# Side-chain changes in a minibinder against a Panacea domain protein

The target was an antitoxin SocA-like Panacea domain-containing protein from Flavobacteriales. All structures and binding outcomes here were computed, not measured.

Target sequence: METKNLKSLVKFIILYCQNKGMSISPLKLQKLLYYIQVWNIIKFDKYTLFDELPEAWVNGPVYRSVYNTFKDKFFRNDNFKYNFDEVKLSEEISQKLKELSLSEDQQKLLFAVLDSYGVMSDEKLVFLTHKESPWNEAREGLSPIERSTNTITVDSIYNYYTARLKKKNA

Starting design, 84 residues: PEFEGGPSIFELMREVAREGEEEFERIIEAAKRDIRLLKDLSFNAQFHVYLALNLPGLLEFLNNPDPPEGAEEALRRFLEALRR

Folding the sequences together gives this model.
């Protein structure tokens, strides 16, 4: 997965949320990226949509490259907003989606994740990641407010969610 | 690989998301009634309530490697209030 794909995905998420009337902050962007990757790992048997692993920060999983891109905005956690009318917004969404070159199944999953998680507040999304073992395993031995760059692995995500889903099917 | 004979991965995903949201809301509603109901929870659970209440300064502290002055004090005061 190349850096170009992640940049297009980031912009797509922001535009998609704005078009749906969902607020989108830097913190929420990180959690949506995380859950997009989570469900791609599950649906496509450890296939990742982009290669970067998230770090287990105090406020949940964070992609360092995305943090660095929006460093000034992350400080205030101000919502993203493009000054586009409805027509321009739709055109930009279509263009970014085209750049991603997703299969039909990948596209359906992307929309489903954004529709399900994109309606949640920043606080709910952080809460979800804090309750799940991938983040907690990466922070084992750390205090709750201790800063860390430990990464969350594909295997940790896969094992947690496949076990969780097996329990629901039992 | 997909799960055979059960709900689709999309249905499972939506169910997982809904369960998490419902748990969050139950914890927040309990805290609104009586904050002391939280003191038997783990520190992580109490911390989630602090995030959910969006107390002054904490969000900027947690999202910023160089937090503004006062953010750490606000977190310390919140944690002390939970122990009383």
């Amino acid at each position: 997965m190349e850096t170009k794909n992640l940049k297009s995905l980031v912009k797509f998420i922001i535009l998609y949320c704005q078009n749906k009337g969902m607020s989108i902050s830097p913190l929420k962007l990180q959690k949506l990226l995380y859950y997009i990757q989570v469900w791609n790992i599950i649906k496509f048997d450890k296939y990742t949509l982009f290669d970067e692993l998230p770090e287990a920060w105090v406020n949940g999983p964070v992609y360092r490259s995305v943090y660095n891109t929006f460093k000034d905005k992350f400080f205030r956690n101000d919502n993203f907003k493009y000054n586009f009318d409805e027509v321009k917004l739709s055109e930009e969404i279509s263009q970014k989606l085209k750049e991603l070159s997703l299969s039909e199944d990948q596209q359906k999953l992307l929309f489903a994740v954004l529709d399900s998680y994109g309606v949640m507040s920043d606080e709910k999304l952080v809460f979800l990641t804090h309750k799940e073992s991938p983040w907690n395993e990466a922070r084992e031995g750390l205090s709750p407010i201790e800063r860390s760059t430990n990464t969350i692995t594909v295997d940790s995500i896969y094992n947690y969610y496949t076990a969780r889903l097996k329990k629901k099917n039992a | 690989p997909e799960f055979e004979g059960g709900p689709s991965i999309f249905e499972l995903m939506r169910e997982v998301a809904r369960e998490g949201e419902e748990e969050f809301e139950r914890i927040i509603e309990a805290a609104k009634r009586d904050i002391r109901l939280l003191k038997d929870l783990s520190f992580n659970a109490q911390f989630h309530v602090y995030l959910a209440l969006n107390l002054p300064g904490l969000l900027e502290f947690l999202n910023n490697p160089d937090p503004p002055e006062g953010a750490e004090e606000a977190l310390r005061r919140f944690l002390e209030a939970l122990r009383r």

The binder's first helix laid Ile9, Met13 and Val16 against target Trp39, and Phe24 and Ile27 against target Phe127. Its glutamates paired with target Lys124, Lys131, Arg164 and Lys168. Helix 2 sat near target His130, helix 3 and the following loop reached target Asn59, and helix 4 touched target Ile145. Each trial changed the binder, starting from the running best, and only improvements were carried forward.

Trial 1. The changes p.Glu19Phe and p.Glu21Asp replaced helix 1 glutamates, the first salt-bridged to target Arg164 and Lys168, the second to target Lys124. I'd call the pair a predicted loser for binding. No reliable pose emerged, so disrupted charge pairing was only a plausible explanation.

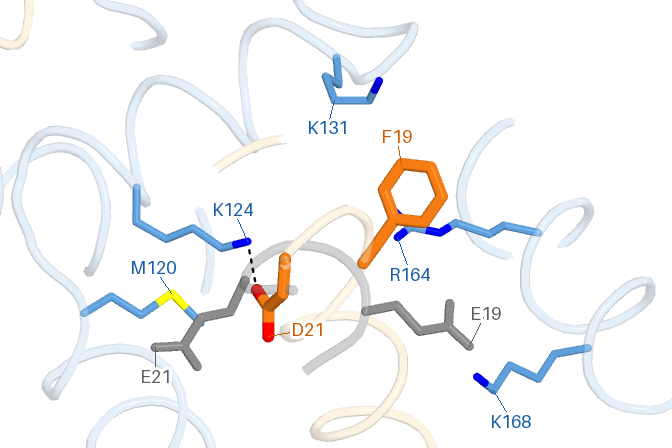
The changes p.Glu19Phe and p.Glu21Asp (old side chains gray, new orange) with target Met120, Lys124, Lys131, Arg164 and Lys168 (blue). Here and below, any dashes link polar atoms that lie close in one sampled model; the text follows the consensus of the predictions, so the two can differ.

Trial 2. Here p.Glu2Asp altered a loop residue without steady target contact, and p.Phe47Ile removed a helix 2 ring from target Val58, His130 and Ile145. Predicted binding stayed about where it was. Neither new residue held a contact, but gains at binder Asn44 and His48 may have compensated.

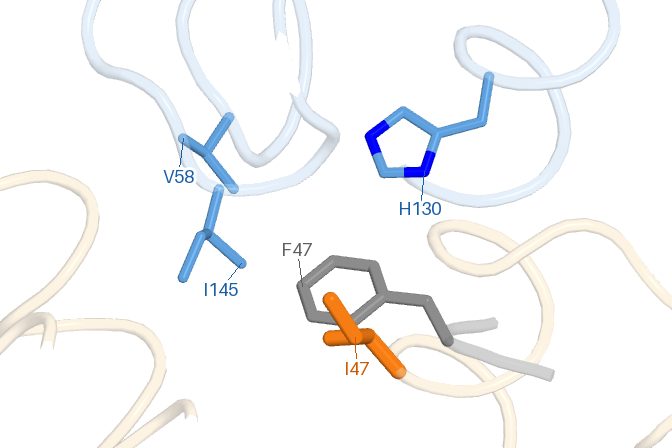
The change p.Phe47Ile with target Val58, His130 and Ile145.

Trial 3. The loop change p.Glu4Ala, at a position without a steady partner, accompanied p.Phe10Glu in helix 1, where phenylalanine lay against target Lys108, Leu109 and Ala112. With both, modelled engagement was enhanced, giving a new running best. Binder Glu10 kept those neighbors and added a salt bridge to target Lys43, while Ala4 stayed unengaged. The bridge may have helped, but this trial could not separate the changes.

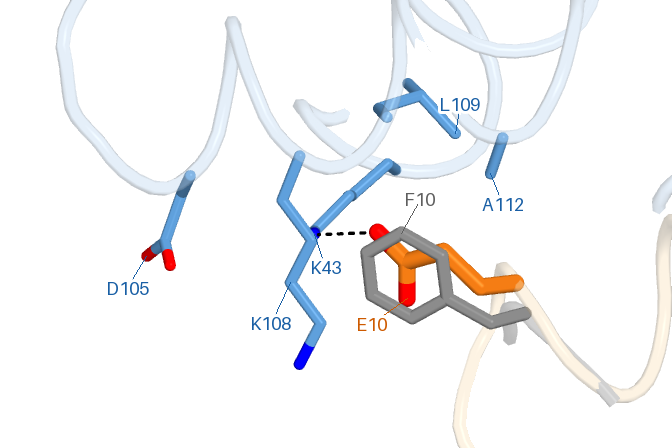
The change p.Phe10Glu with target Lys43, Lys108, Leu109 and Ala112.

Trial 4. In helix 3, p.Leu59Lys replaced a leucine that grazed target Leu27 and Asn59. Computed affinity turned out essentially unchanged. The lysine formed a salt bridge with target Glu123, perhaps offset by binder Phe47 leaving target Pro144 and Ile145.

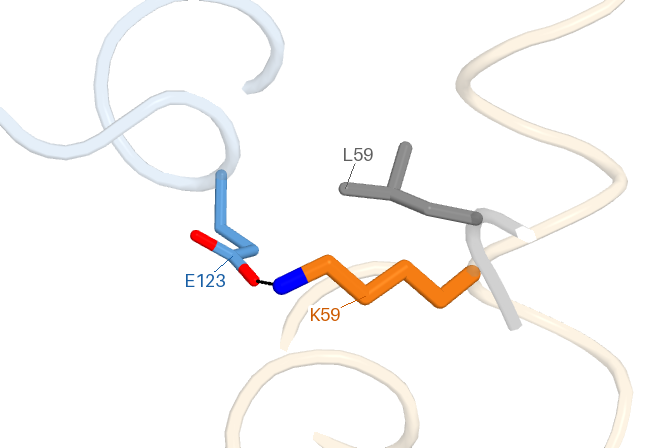
The change p.Leu59Lys with target Glu123, the old binder overlaid on the new pose.

Trial 5. Before p.Ala52Leu and p.Asn63Gly, the helix 2 alanine touched target Glu123 and the loop asparagine touched target Phe74. I'd call these changes neutral for predicted binding. The leucine found no additional partner, and the glycine only brushed target Trp57, Val58 and Arg147. Gains and losses elsewhere may have balanced.

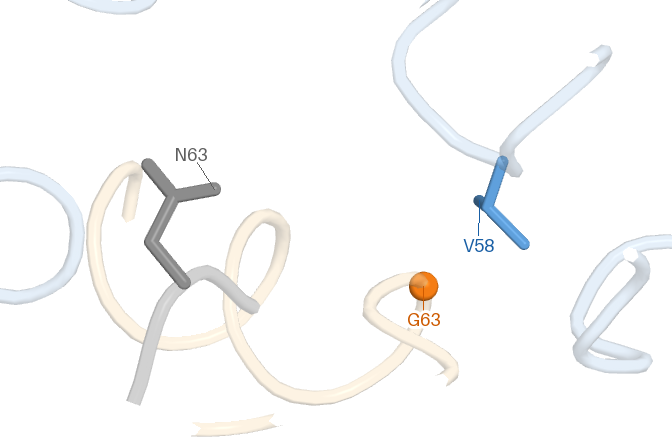
The change p.Asn63Gly with target Val58, the old binder overlaid on the new pose.

Trial 6. In helix 1, p.Ala17Met and p.Glu25Met replaced an alanine against target Tyr117 and a glutamate paired with target Lys124. Predicted binding got worse. Binder Met17 spread across target Ser116, Tyr117 and Met120, while binder Met25 touched target Lys124 without pairing charges. Binder Glu10 also lost its salt bridge. Crowding, lost charge or both could have been responsible.

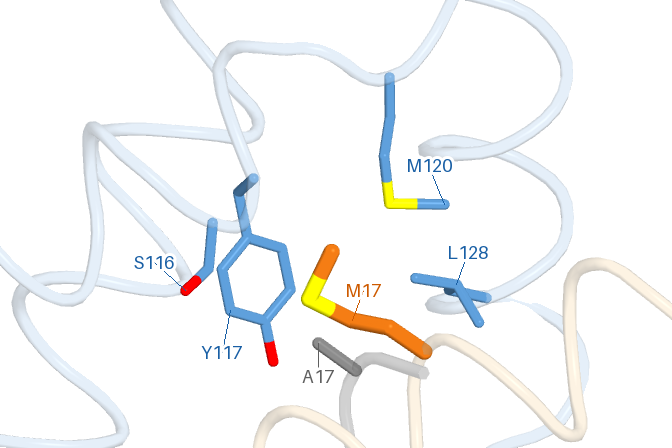
The change p.Ala17Met with target Ser116, Tyr117, Met120 and Leu128.

Trial 7. The change p.Ile9Gln replaced a helix 1 residue resting on target Trp39 and Lys43, and p.Arg76Tyr altered an unengaged helix 4 position. Modelled engagement was severely impaired. The glutamine retained only target Lys43, and the tyrosine found no steady partner. A polar amide probably covered the tryptophan poorly, although neither change was tested alone.

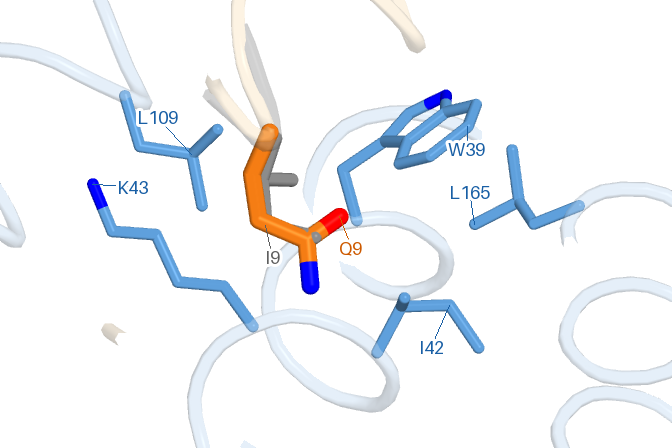
The change p.Ile9Gln with target Trp39, Ile42, Lys43, Leu109 and Leu165.

Trial 8. This time p.Ala52Leu, at the alanine touching target Glu123, accompanied p.Leu58Tyr, at a helix 3 leucine without steady contact. Predicted affinity turned out far higher, and both entered the running best. Both new side chains lay against target Glu123, while binder Leu59, Ala71 and Leu75 gained target Asp122, Ile145 and Pro144, respectively. The larger residues may have seated helices 3 and 4 better. Trial 5 hinted that the tyrosine mattered, without isolating it.

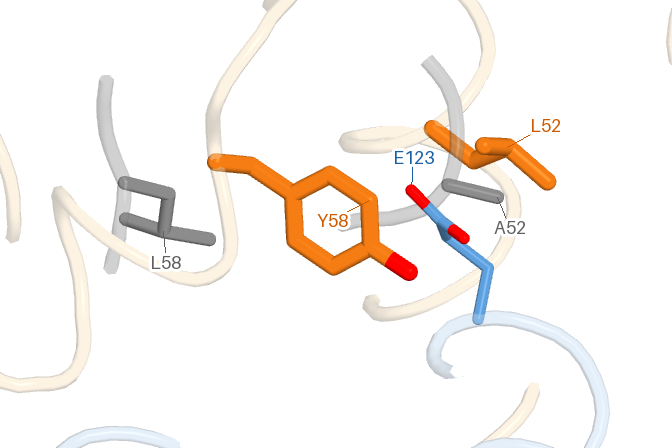
The changes p.Ala52Leu and p.Leu58Tyr with target Glu123.

Trial 9. Here p.Pro7Lys replaced a loop proline skimming target Asn169, and p.Glu22Arg replaced an unengaged helix 1 glutamate. I'd call the pair neutral for modelled binding. Both positions remained peripheral, which probably explained their tolerance of positive charge.

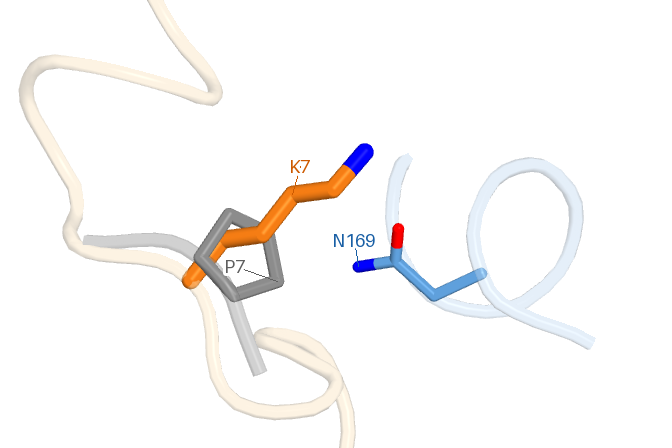
The change p.Pro7Lys with target Asn169.

Trial 10. Before p.Glu60Lys and p.Asn64Gly, the helix 3 glutamate touched target Arg76, and the loop asparagine met target Phe75 and made a backbone hydrogen bond to target Arg147. Predicted binding stayed roughly level. Both replacements made only glancing contacts. A salt bridge between binder Glu19 and target Arg164, among other shifts, may have compensated.

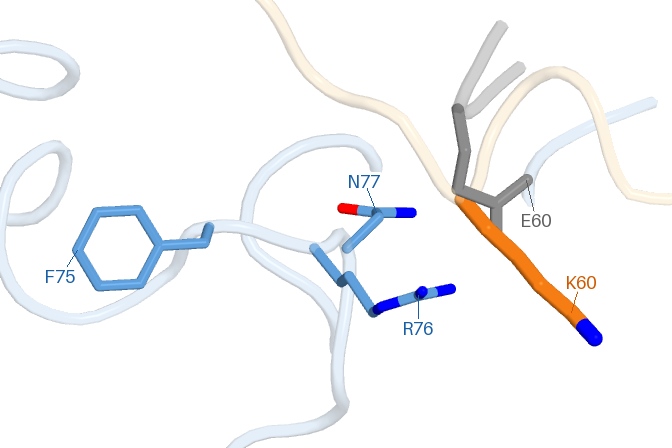
The change p.Glu60Lys with target Phe75, Arg76 and Asn77.

Trial 11. The changes p.Phe24Val, in helix 1, and p.Leu41Phe, in a loop, replaced two residues against target Phe127; the original phenylalanine also touched target Glu123 and Lys124. Expected engagement was greatly impaired. The valine exchanged target Glu123 for Leu128, the new phenylalanine met target Lys131 instead of Phe127, and binder Tyr58 and Leu59 lost contacts. Redistributing bulk probably spoiled the fit, though both replacements were hydrophobic.

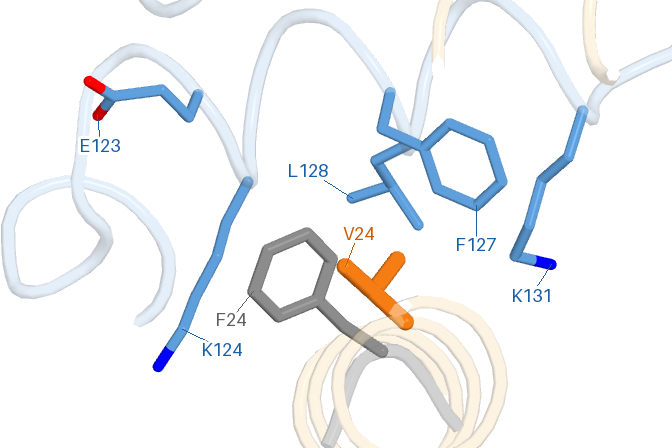
The change p.Phe24Val with target Glu123, Lys124, Phe127, Leu128 and Lys131.

Trial 12. The reversion p.Glu10Phe removed the glutamate that paired with target Lys43 and lay against target Lys108, Leu109 and Ala112. Computed affinity turned out about the same, so the glutamate stayed. The ring touched all those residues, perhaps substituting packing for charge attraction. This cautioned against crediting trial 3 to the salt bridge alone.

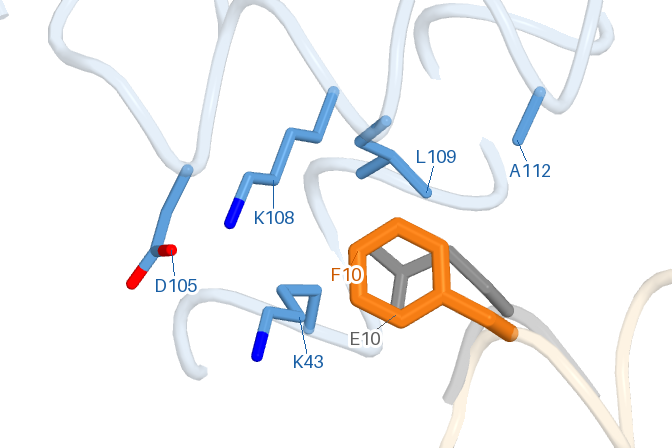
The change p.Glu10Phe with target Lys43, Lys108, Leu109 and Ala112.

Trial 13. When p.Leu59Lys returned, the leucine touched target Leu27, Asp122 and Glu123, with a backbone hydrogen bond to target Asn59. I'd call the change a predicted winner for binding, and it joined the running best. The lysine again paired with target Glu123, while binder Glu60 and Leu62 gained backbone hydrogen bonds. Unlike in trial 4, binder Phe47 lost no contacts, suggesting that the bridge's value depended on its surroundings.

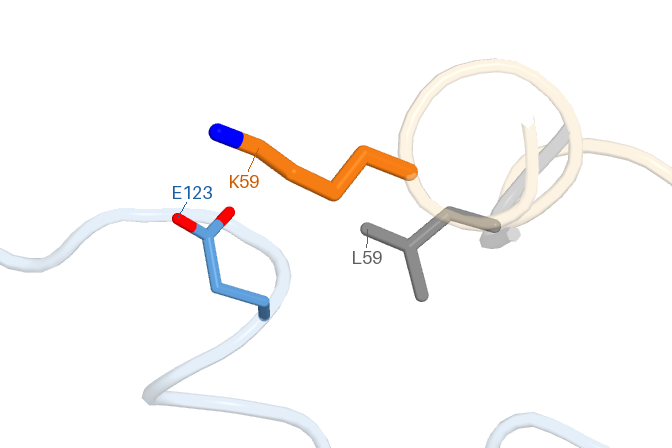
The change p.Leu59Lys with target Glu123, the old binder overlaid on the new pose.

Trial 14. The changes p.Ile27Ala and p.Phe61Ser shrank a helix 1 residue against target Phe127 and a helix 3 residue grazing target Asn59. Predicted binding got better, and both entered the running best. Each position kept its contact, while binder Asn44 gained target His130 and binder Leu62 gained target Leu27. Less bulk at either site may have let neighbors settle closer.

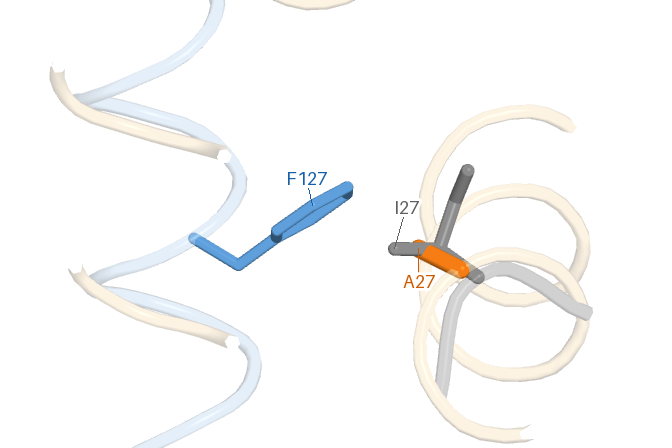
The change p.Ile27Ala with target Phe127.

Trial 15. In helix 2, p.Ala45Gly trimmed an alanine nestled against target Phe127, His130 and Lys131. Modelled engagement was roughly preserved. The glycine scarcely reached the first two, suggesting that the methyl group had contributed little.

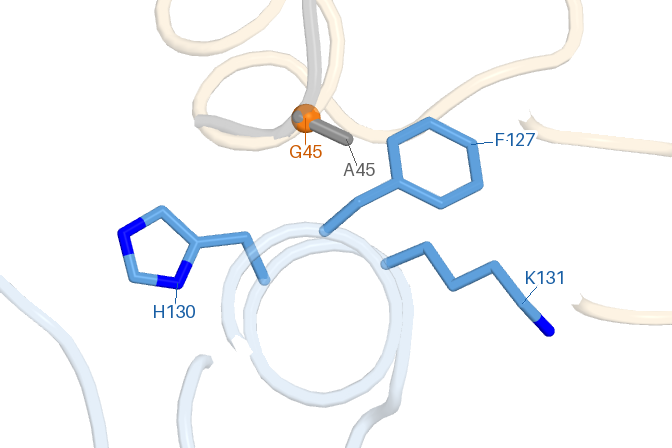
The change p.Ala45Gly with target Phe127, His130 and Lys131.

Trial 16. In helix 1, p.Leu12Ala and p.Glu19Ser replaced a leucine against target Leu165 and a glutamate paired with target Lys168. Predicted affinity turned out practically unchanged. The alanine only brushed target Trp39 and Leu165, and the serine held no contact. That salt bridge seemed dispensable here, so trial 1 may instead have reflected the bulky phenylalanine or the shortened acid at position 21.

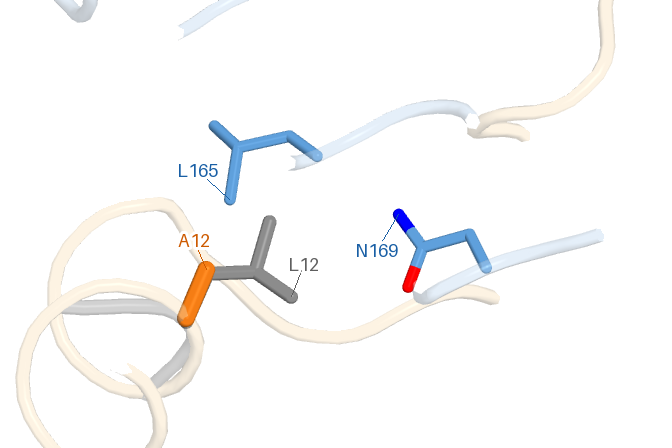
The change p.Leu12Ala with target Leu165 and Asn169.

The overall best came from trial 14 and ranked far above the start in predicted binding, with a confidently modelled interface. It carried p.Glu4Ala, p.Phe10Glu, p.Ile27Ala, p.Ala52Leu, p.Leu58Tyr, p.Leu59Lys and p.Phe61Ser.

Final sequence: PEFAGGPSIEELMREVAREGEEEFERAIEAAKRDIRLLKDLSFNAQFHVYLLLNLPGYKESLNNPDPPEGAEEALRRFLEALRR

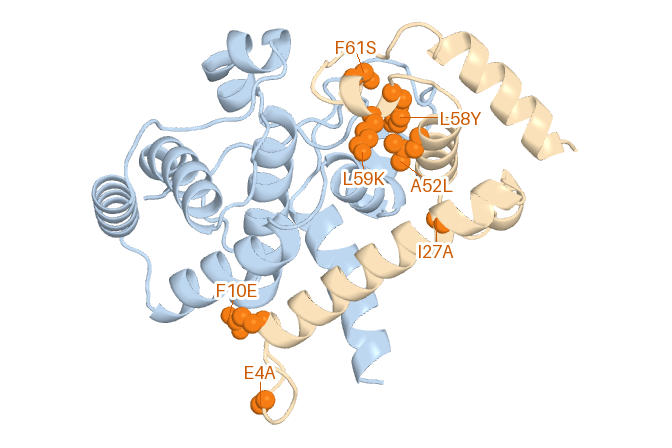
The final complex, with the target pale blue, the binder pale orange and side chains differing from the start as orange spheres.

The predictions favored hydrophobic cover for two target rings: binder Ile9, Met13 and Val16 on target Trp39, and binder Phe24 and Leu41 on target Phe127. Near target Glu123, they favored binder Leu52 and Tyr58 together and, once those were present, a positive Lys59. Small residues at binder positions 27 and 61 did well as a pair, and the best design kept glutamates 21 and 25 facing target Lys124. Binder position 10 accepted glutamate or phenylalanine, while positions 12, 19, 45 and 47 tolerated smaller side chains.

The evidence on what to avoid came from paired changes, so individual blame remained uncertain. The predictions most disfavored designs with a polar residue at binder position 9 or with bulk shifted from 24 to 41. They also went against enlarging 17 while neutralizing 25, and against placing a ring at 19 while shortening 21.